The target is YtrA, a helix-turn-helix transcriptional repressor from Planctomycetota, possibly represented here by just one domain.

Target sequence: MLFTIDPSNGVAIYLQIVRQIKFAIAERTLRPGQLLPSVRALSQQMTVNPNTVTRALQDLQAEGIVETLRGKGMVVCDGATATCRVQRKEIIADRIAGVLTEALSAGLSEKEVQQIVSRKLKALEGKVDVISSPAPD

Starting minibinder: SQEEIEDLVIDTYFLAKDVMKRSPESKRRILRYILEAFDFAEAGDSEGARARLRLVLEIIENA

Modelled complex:
């Protein structure tokens, strides 16, 4: 399981951790009852401060996505897959809405935006796994 | 279409949010049915997906 953190993308690092764990749950890479990697392991994989990882896990626990299993660590909650699948679409839709708002405010027409989106999607066709891996640049 | 059914699943989830907040038992049942509805939609079984969403709506109405 590979996590990619971009300190410059405008999203706080702990939220990026929360989001990537939610996406892994939505994709069933992490399943209900499965142990998450430890704080130390996540901190090493993402090259982030352990306190930032702890905050992300606390937020996930507060949302009921993960829970403490005595003597074992943190596990994915029952029902988390459904919650994360709904949240995945909402998270992505909100990011797209932000980009669309910026594009329209910059003076692009709806038609121009549609054409840009279509071209970018065609350029990504067959390359999703490469883009889902560690950030290319 | 699958996309239309998935949007219906998401809409149904948000209709159920207040009930899920009030009732942990209802939350478990609702989330199970929501996940099953997603699975039916991915399998192309729109009747199965809609049946699961009707179960969620019944929980909401009886809450």

The site is a helical stretch of the target comprising Thr81, Ala82, Thr83, Arg85, Val86, Lys89 and Glu90, together with loop residues Arg28, Asp78 and Gly79. The starting binder meets it with Ile10, Tyr13 and Phe14 from its first helix, and Leu31, Ile34, Leu35 and Phe38 from its second. The binder's own Arg28, Asp39 and Glu42 add salt bridges. All structures are computed, and the binding changes come from a model's assessment of each interface rather than from measurement.

The first variant changes binder glutamate 6 to tryptophan, isoleucine 10 to aspartate and leucine 35 to tyrosine. Predicted affinity is far lower than at the start. Originally, Glu6 grazes target Arg85 and Lys89, Ile10 rests on Val86 and Lys89, and Leu35 covers Thr81 and Ala82. The variant cannot be placed reliably, and no single mutation can be blamed.

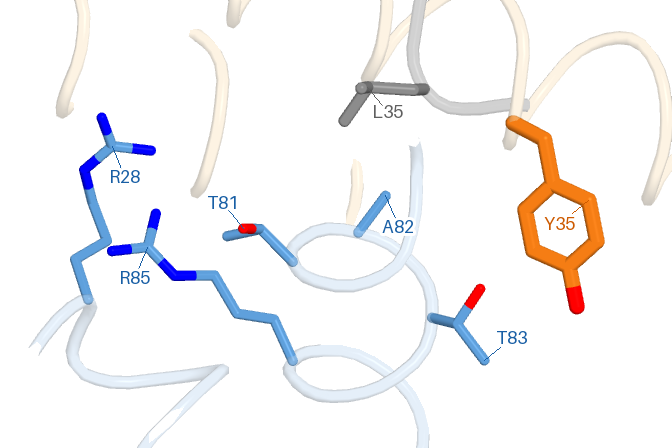
Leucine 35 to tyrosine near target Thr81 and Ala82, with the old side chain gray, the new one orange and target residues blue. The close-ups each come from a single predicted structure, whose polar contacts are dashed; some don't hold up in repeat predictions, and the text doesn't count them.

Mutating leucine 35 to alanine alone is predicted to be very harmful. No dependable binding mode remains, perhaps because a methyl group gives up leucine's contact with target Thr81 and Ala82 and offers nothing in exchange.

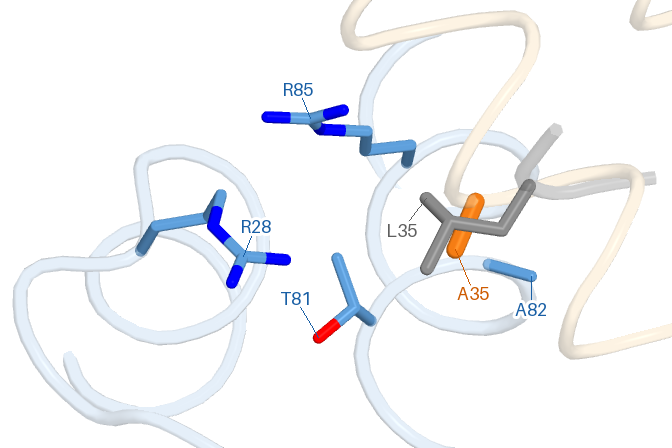
Leucine 35 to alanine, with target Arg28, Thr81, Ala82 and Arg85.

With leucine 35 to phenylalanine, predicted affinity is also much lower. The binder's position becomes uncertain. A rigid ring may fit poorly against target Thr81 and Ala82, so hydrophobicity alone seems insufficient here.

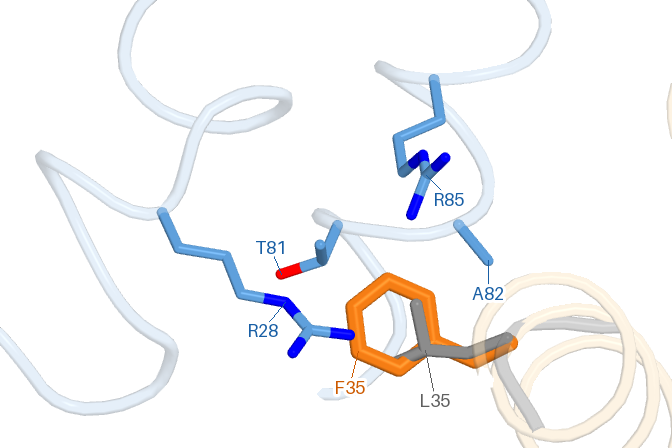
Leucine 35 to phenylalanine, overlaid on the earlier design's pose beside target Thr81 and Ala82.

Shortening glutamate 42 to aspartate in the second helix is predicted to be helpful. The salt bridge to target Arg85 persists, and binder Glu6 gains one to the same arginine. The shorter acid may hold Arg85 where both helices can reach it. This becomes the best design so far.

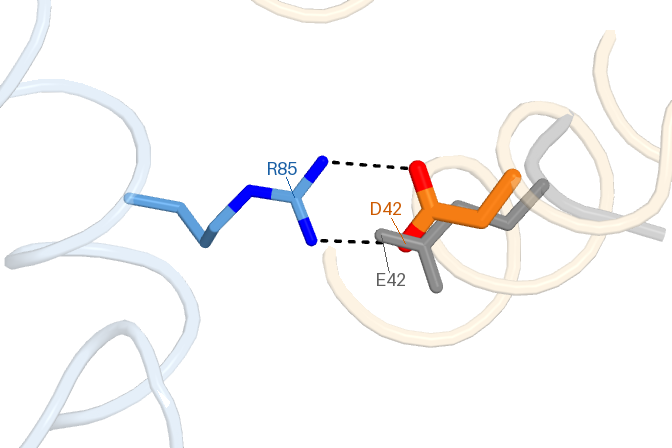
Glutamate 42 to aspartate, with target Arg85.

The next variant combines isoleucine 10 to glutamate, tyrosine 13 to valine and isoleucine 34 to valine, and its predicted affinity is far lower. Ile10 and Tyr13 normally lie against target Val86, and Ile34 against Ala82. Adding charge while shrinking this nonpolar surface plausibly undermines it, though no trustworthy complex emerges to show how.

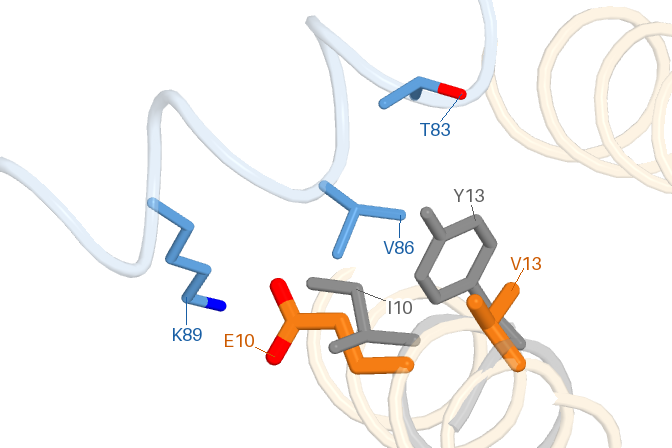
Tyrosine 13 to valine and isoleucine 10 to glutamate, with target Thr83, Val86 and Lys89.

Trimming isoleucine 10 to valine is predicted to be harmless, with no clear gain. Valine still touches target Val86 but no longer reaches Lys89, suggesting that the latter contact is dispensable. The best design so far keeps isoleucine.

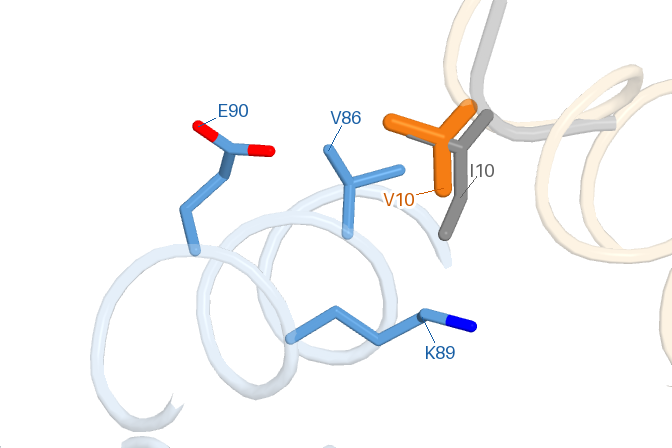
Isoleucine 10 to valine, with target Val86, Lys89 and Glu90.

Changing glutamine 2 to arginine, phenylalanine 14 to lysine and leucine 31 to glycine is predicted to be strongly harmful. Gln2 has no lasting target contact, whereas Phe14 meets target Val86 and Glu90, and Leu31 meets Gly79 and Ala82. Glycine removes a side chain and tends to loosen helices, which may contribute to the lack of a reliable docking.

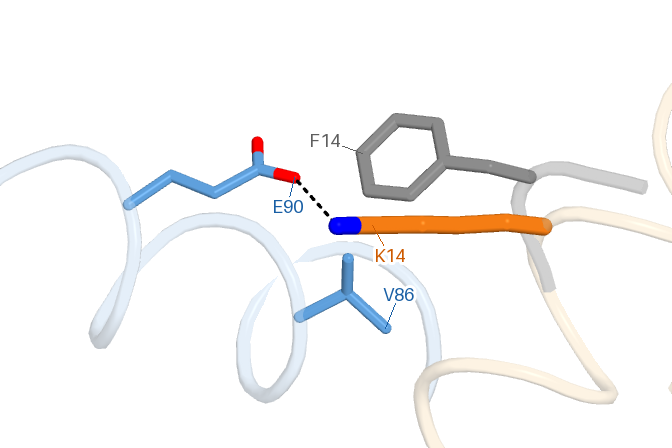
Phenylalanine 14 to lysine, with target Val86 and Glu90.

Glutamate 3 to valine, early in the first helix, gives higher predicted affinity. Neither residue touches the target consistently, so the contacts do not explain the gain. Val3 is carried forward alongside Asp42.

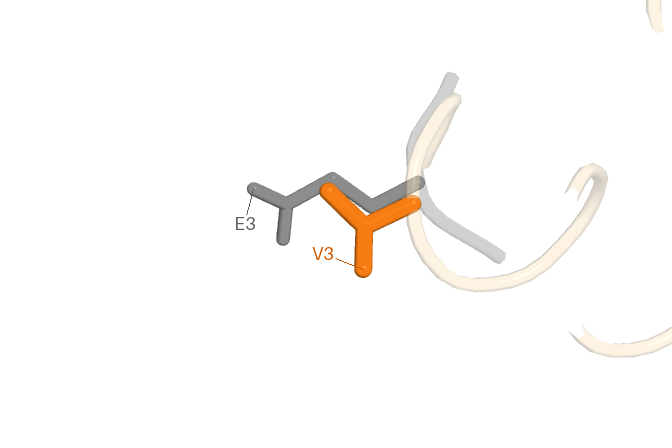
Glutamate 3 to valine, with no target residue near enough to draw.

Together, isoleucine 10 to leucine, leucine 31 to histidine and aspartate 39 to asparagine are predicted to be very harmful. They reshape the side chain on target Val86, put a polar ring by Gly79 and Ala82, and remove the charge paired with target Arg28. Any of these could account for the poorly defined complex.

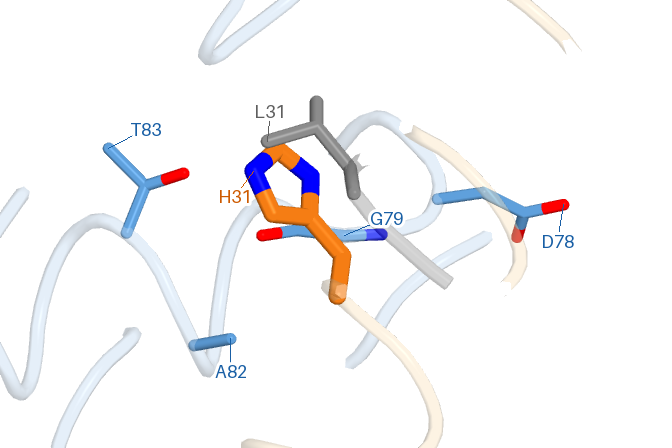
Leucine 31 to histidine, with target Asp78, Gly79, Ala82 and Thr83.

Another variant changes phenylalanine 14 to histidine, serine 26 to aspartate and leucine 35 to aspartate. Predicted affinity is higher. His14 trades packing against target Val86 and Glu90 for a hydrogen bond to Glu90, while position 26 still makes no stable contact. Where Leu35 leaned on target Arg28, Thr81 and Ala82, Asp35 keeps the latter two contacts, forms salt bridges with target Arg28 and Arg85, and adds a backbone hydrogen bond with Arg85.

Elsewhere, binder Tyr13 reaches target Thr83, and Asp39 gains a bridge to Arg85 as Glu6 loses its own. Better pairing with the two arginines is a plausible reason for the gain, although no mutation is tested alone. All three join the best design so far.

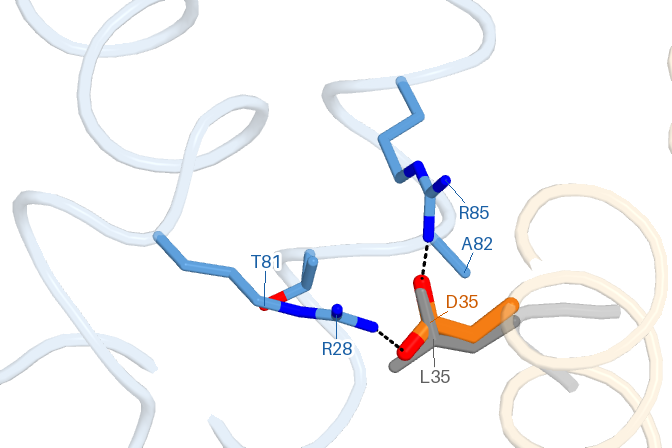
Leucine 35 to aspartate, with target Arg28, Thr81, Ala82 and Arg85.

With leucine 31 to tryptophan, isoleucine 34 to threonine and aspartate 39 to phenylalanine, predicted affinity is much lower. Trp31 lies on target Asp78 and Gly79 instead of Gly79 and Ala82, while Thr34 stays on Ala82. Phe39 forfeits both arginine salt bridges, and binder Asp35 loses its links to Arg85. Binder Glu6 regains its Arg85 bridge and Tyr13 switches to hydrogen bonding with Thr83, but these apparently cannot make up for the losses.

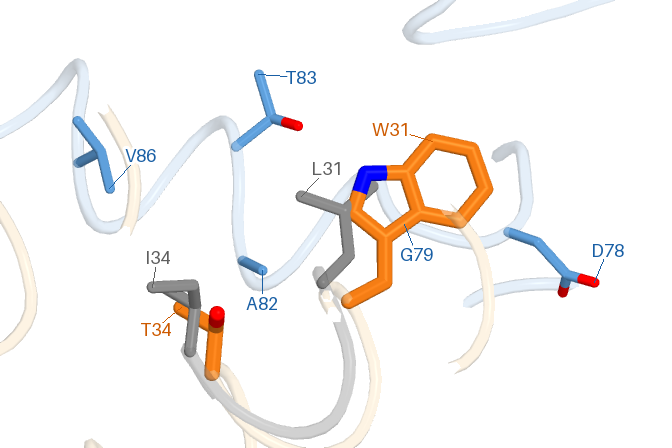
Leucine 31 to tryptophan and isoleucine 34 to threonine, with target Asp78, Gly79 and Ala82.

Lengthening aspartate 35 to glutamate leaves predicted affinity about the same. Glu35 still bridges to target Arg28 and touches Thr81, but drops Ala82 and Arg85. Binder Asp39 also releases Arg85, while Glu6 picks it up, which may compensate. Asp35 is retained.

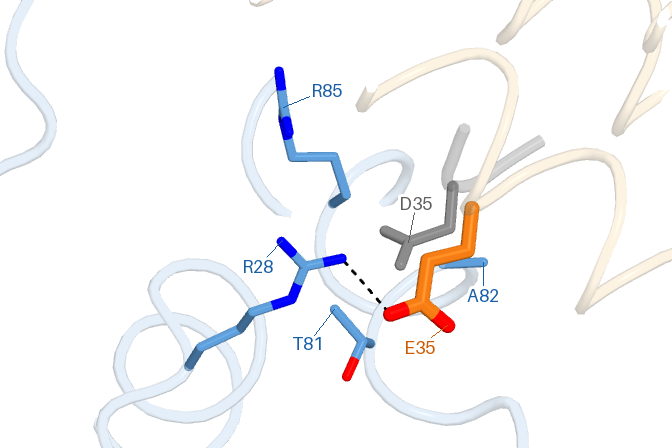
Aspartate 35 to glutamate, with target Arg28, Thr81, Ala82 and Arg85.

Combining tyrosine 13 to isoleucine, aspartate 35 to glutamine and phenylalanine 38 to methionine is predicted to be severely harmful. This removes two aromatic rings from target Val86 and an acid from between target Arg28 and Arg85. The model finds no convincing arrangement, possibly because packing and charge pairing suffer together.

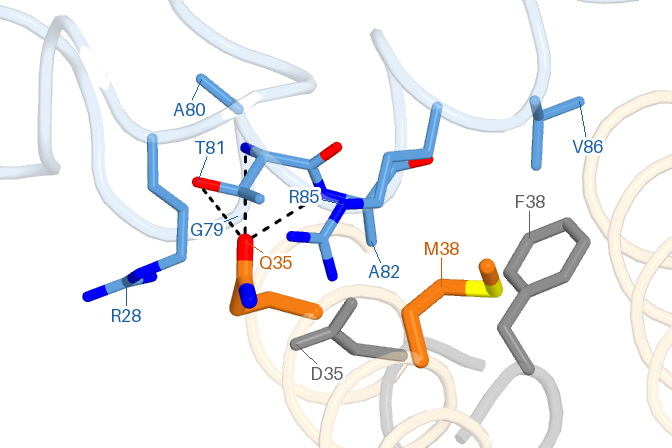
Aspartate 35 to glutamine and phenylalanine 38 to methionine, with target Arg28, Arg85 and Val86.

On its own, tyrosine 13 to isoleucine gives far lower predicted affinity. This one mutation is enough to leave the docking uncertain. The shorter, branched side chain probably cannot span target Thr83 and Val86 as the ring does.

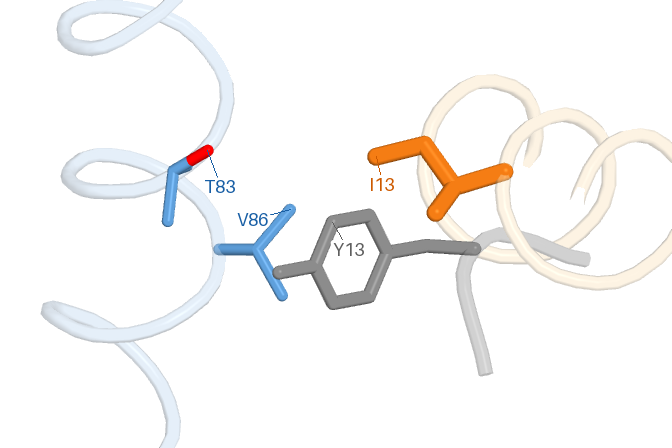
Tyrosine 13 to isoleucine, with target Thr83 and Val86.

Mutating isoleucine 34 to valine, aspartate 35 to serine and phenylalanine 38 to glutamate is predicted to be very harmful. The original residues supply contact with target Ala82, bridges to both arginines, and cover for Arg85 and Val86, respectively. No reliable complex results, and the three effects cannot be separated.

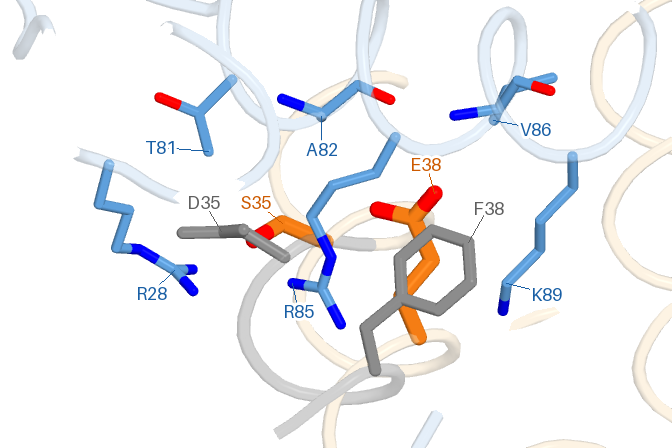
Phenylalanine 38 to glutamate and aspartate 35 to serine, with target Arg28, Arg85 and Val86.

For phenylalanine 38 to glutamine alone, predicted affinity is much lower. Glutamine hydrogen bonds to the backbone of target Ala82 and Val86, and both touches Arg85 and makes a backbone hydrogen bond with it. Binder Ile10 also reaches Glu90. However, the ring's packing on Val86 is gone. Polar groups must shed water to bond at an interface, so the new hydrogen bonds probably repay less than the nonpolar contact did.

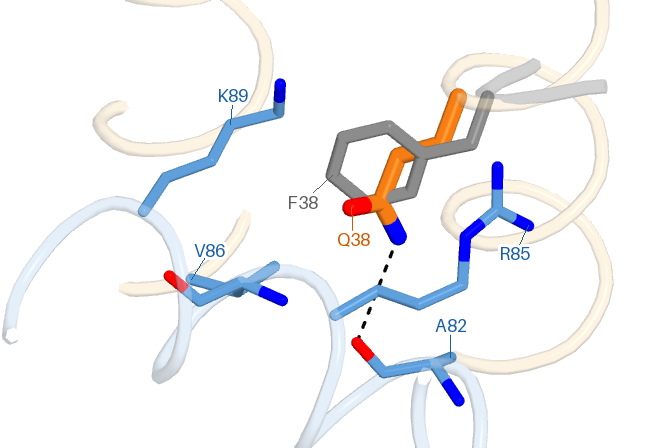
Phenylalanine 38 to glutamine, with target Ala82, Arg85, Val86 and Lys89.

The best design overall carries glutamate 3 to valine, phenylalanine 14 to histidine, serine 26 to aspartate, leucine 35 to aspartate and glutamate 42 to aspartate. Its predicted affinity is far higher than the starting design's, and its interface is modelled with confidence.

Final sequence: SQVEIEDLVIDTYHLAKDVMKRSPEDKRRILRYIDEAFDFADAGDSEGARARLRLVLEIIENA

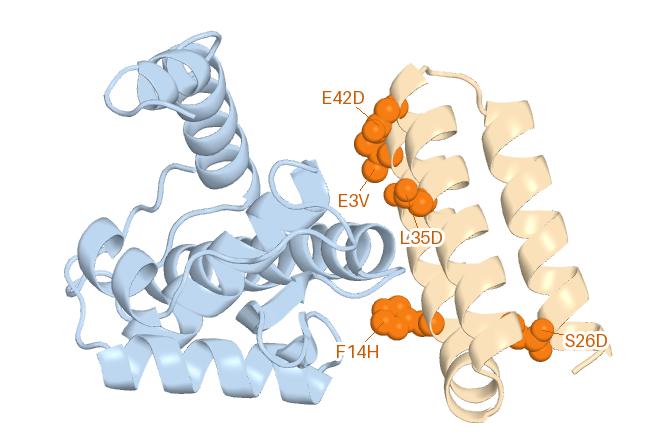
The final complex, with the target pale blue, the binder pale orange and side chains that differ from the start as orange spheres.

Against this target, the predictions favor a nonpolar center flanked by acids. The binder's aromatic Tyr13 and Phe38 cover target Val86, with isoleucine or valine at position 10 alongside, while aliphatic Leu31 and Ile34 cover Ala82. Acids at binder positions 35, 39 and 42 engage the target's Arg28 and Arg85 pair, with aspartate preferred at 42 and either acid accepted at 35. Histidine at 14 offers a hydrogen bond to target Glu90, though its separate value is untested, and valine at 3 is favored for reasons the contacts do not reveal.

The predictions argue most directly against isoleucine at 13, glutamine at 38, and alanine or phenylalanine at 35. Acids at 10 and replacements of Leu31, Ile34 or Asp39 also look risky, although that evidence comes only from combined mutations.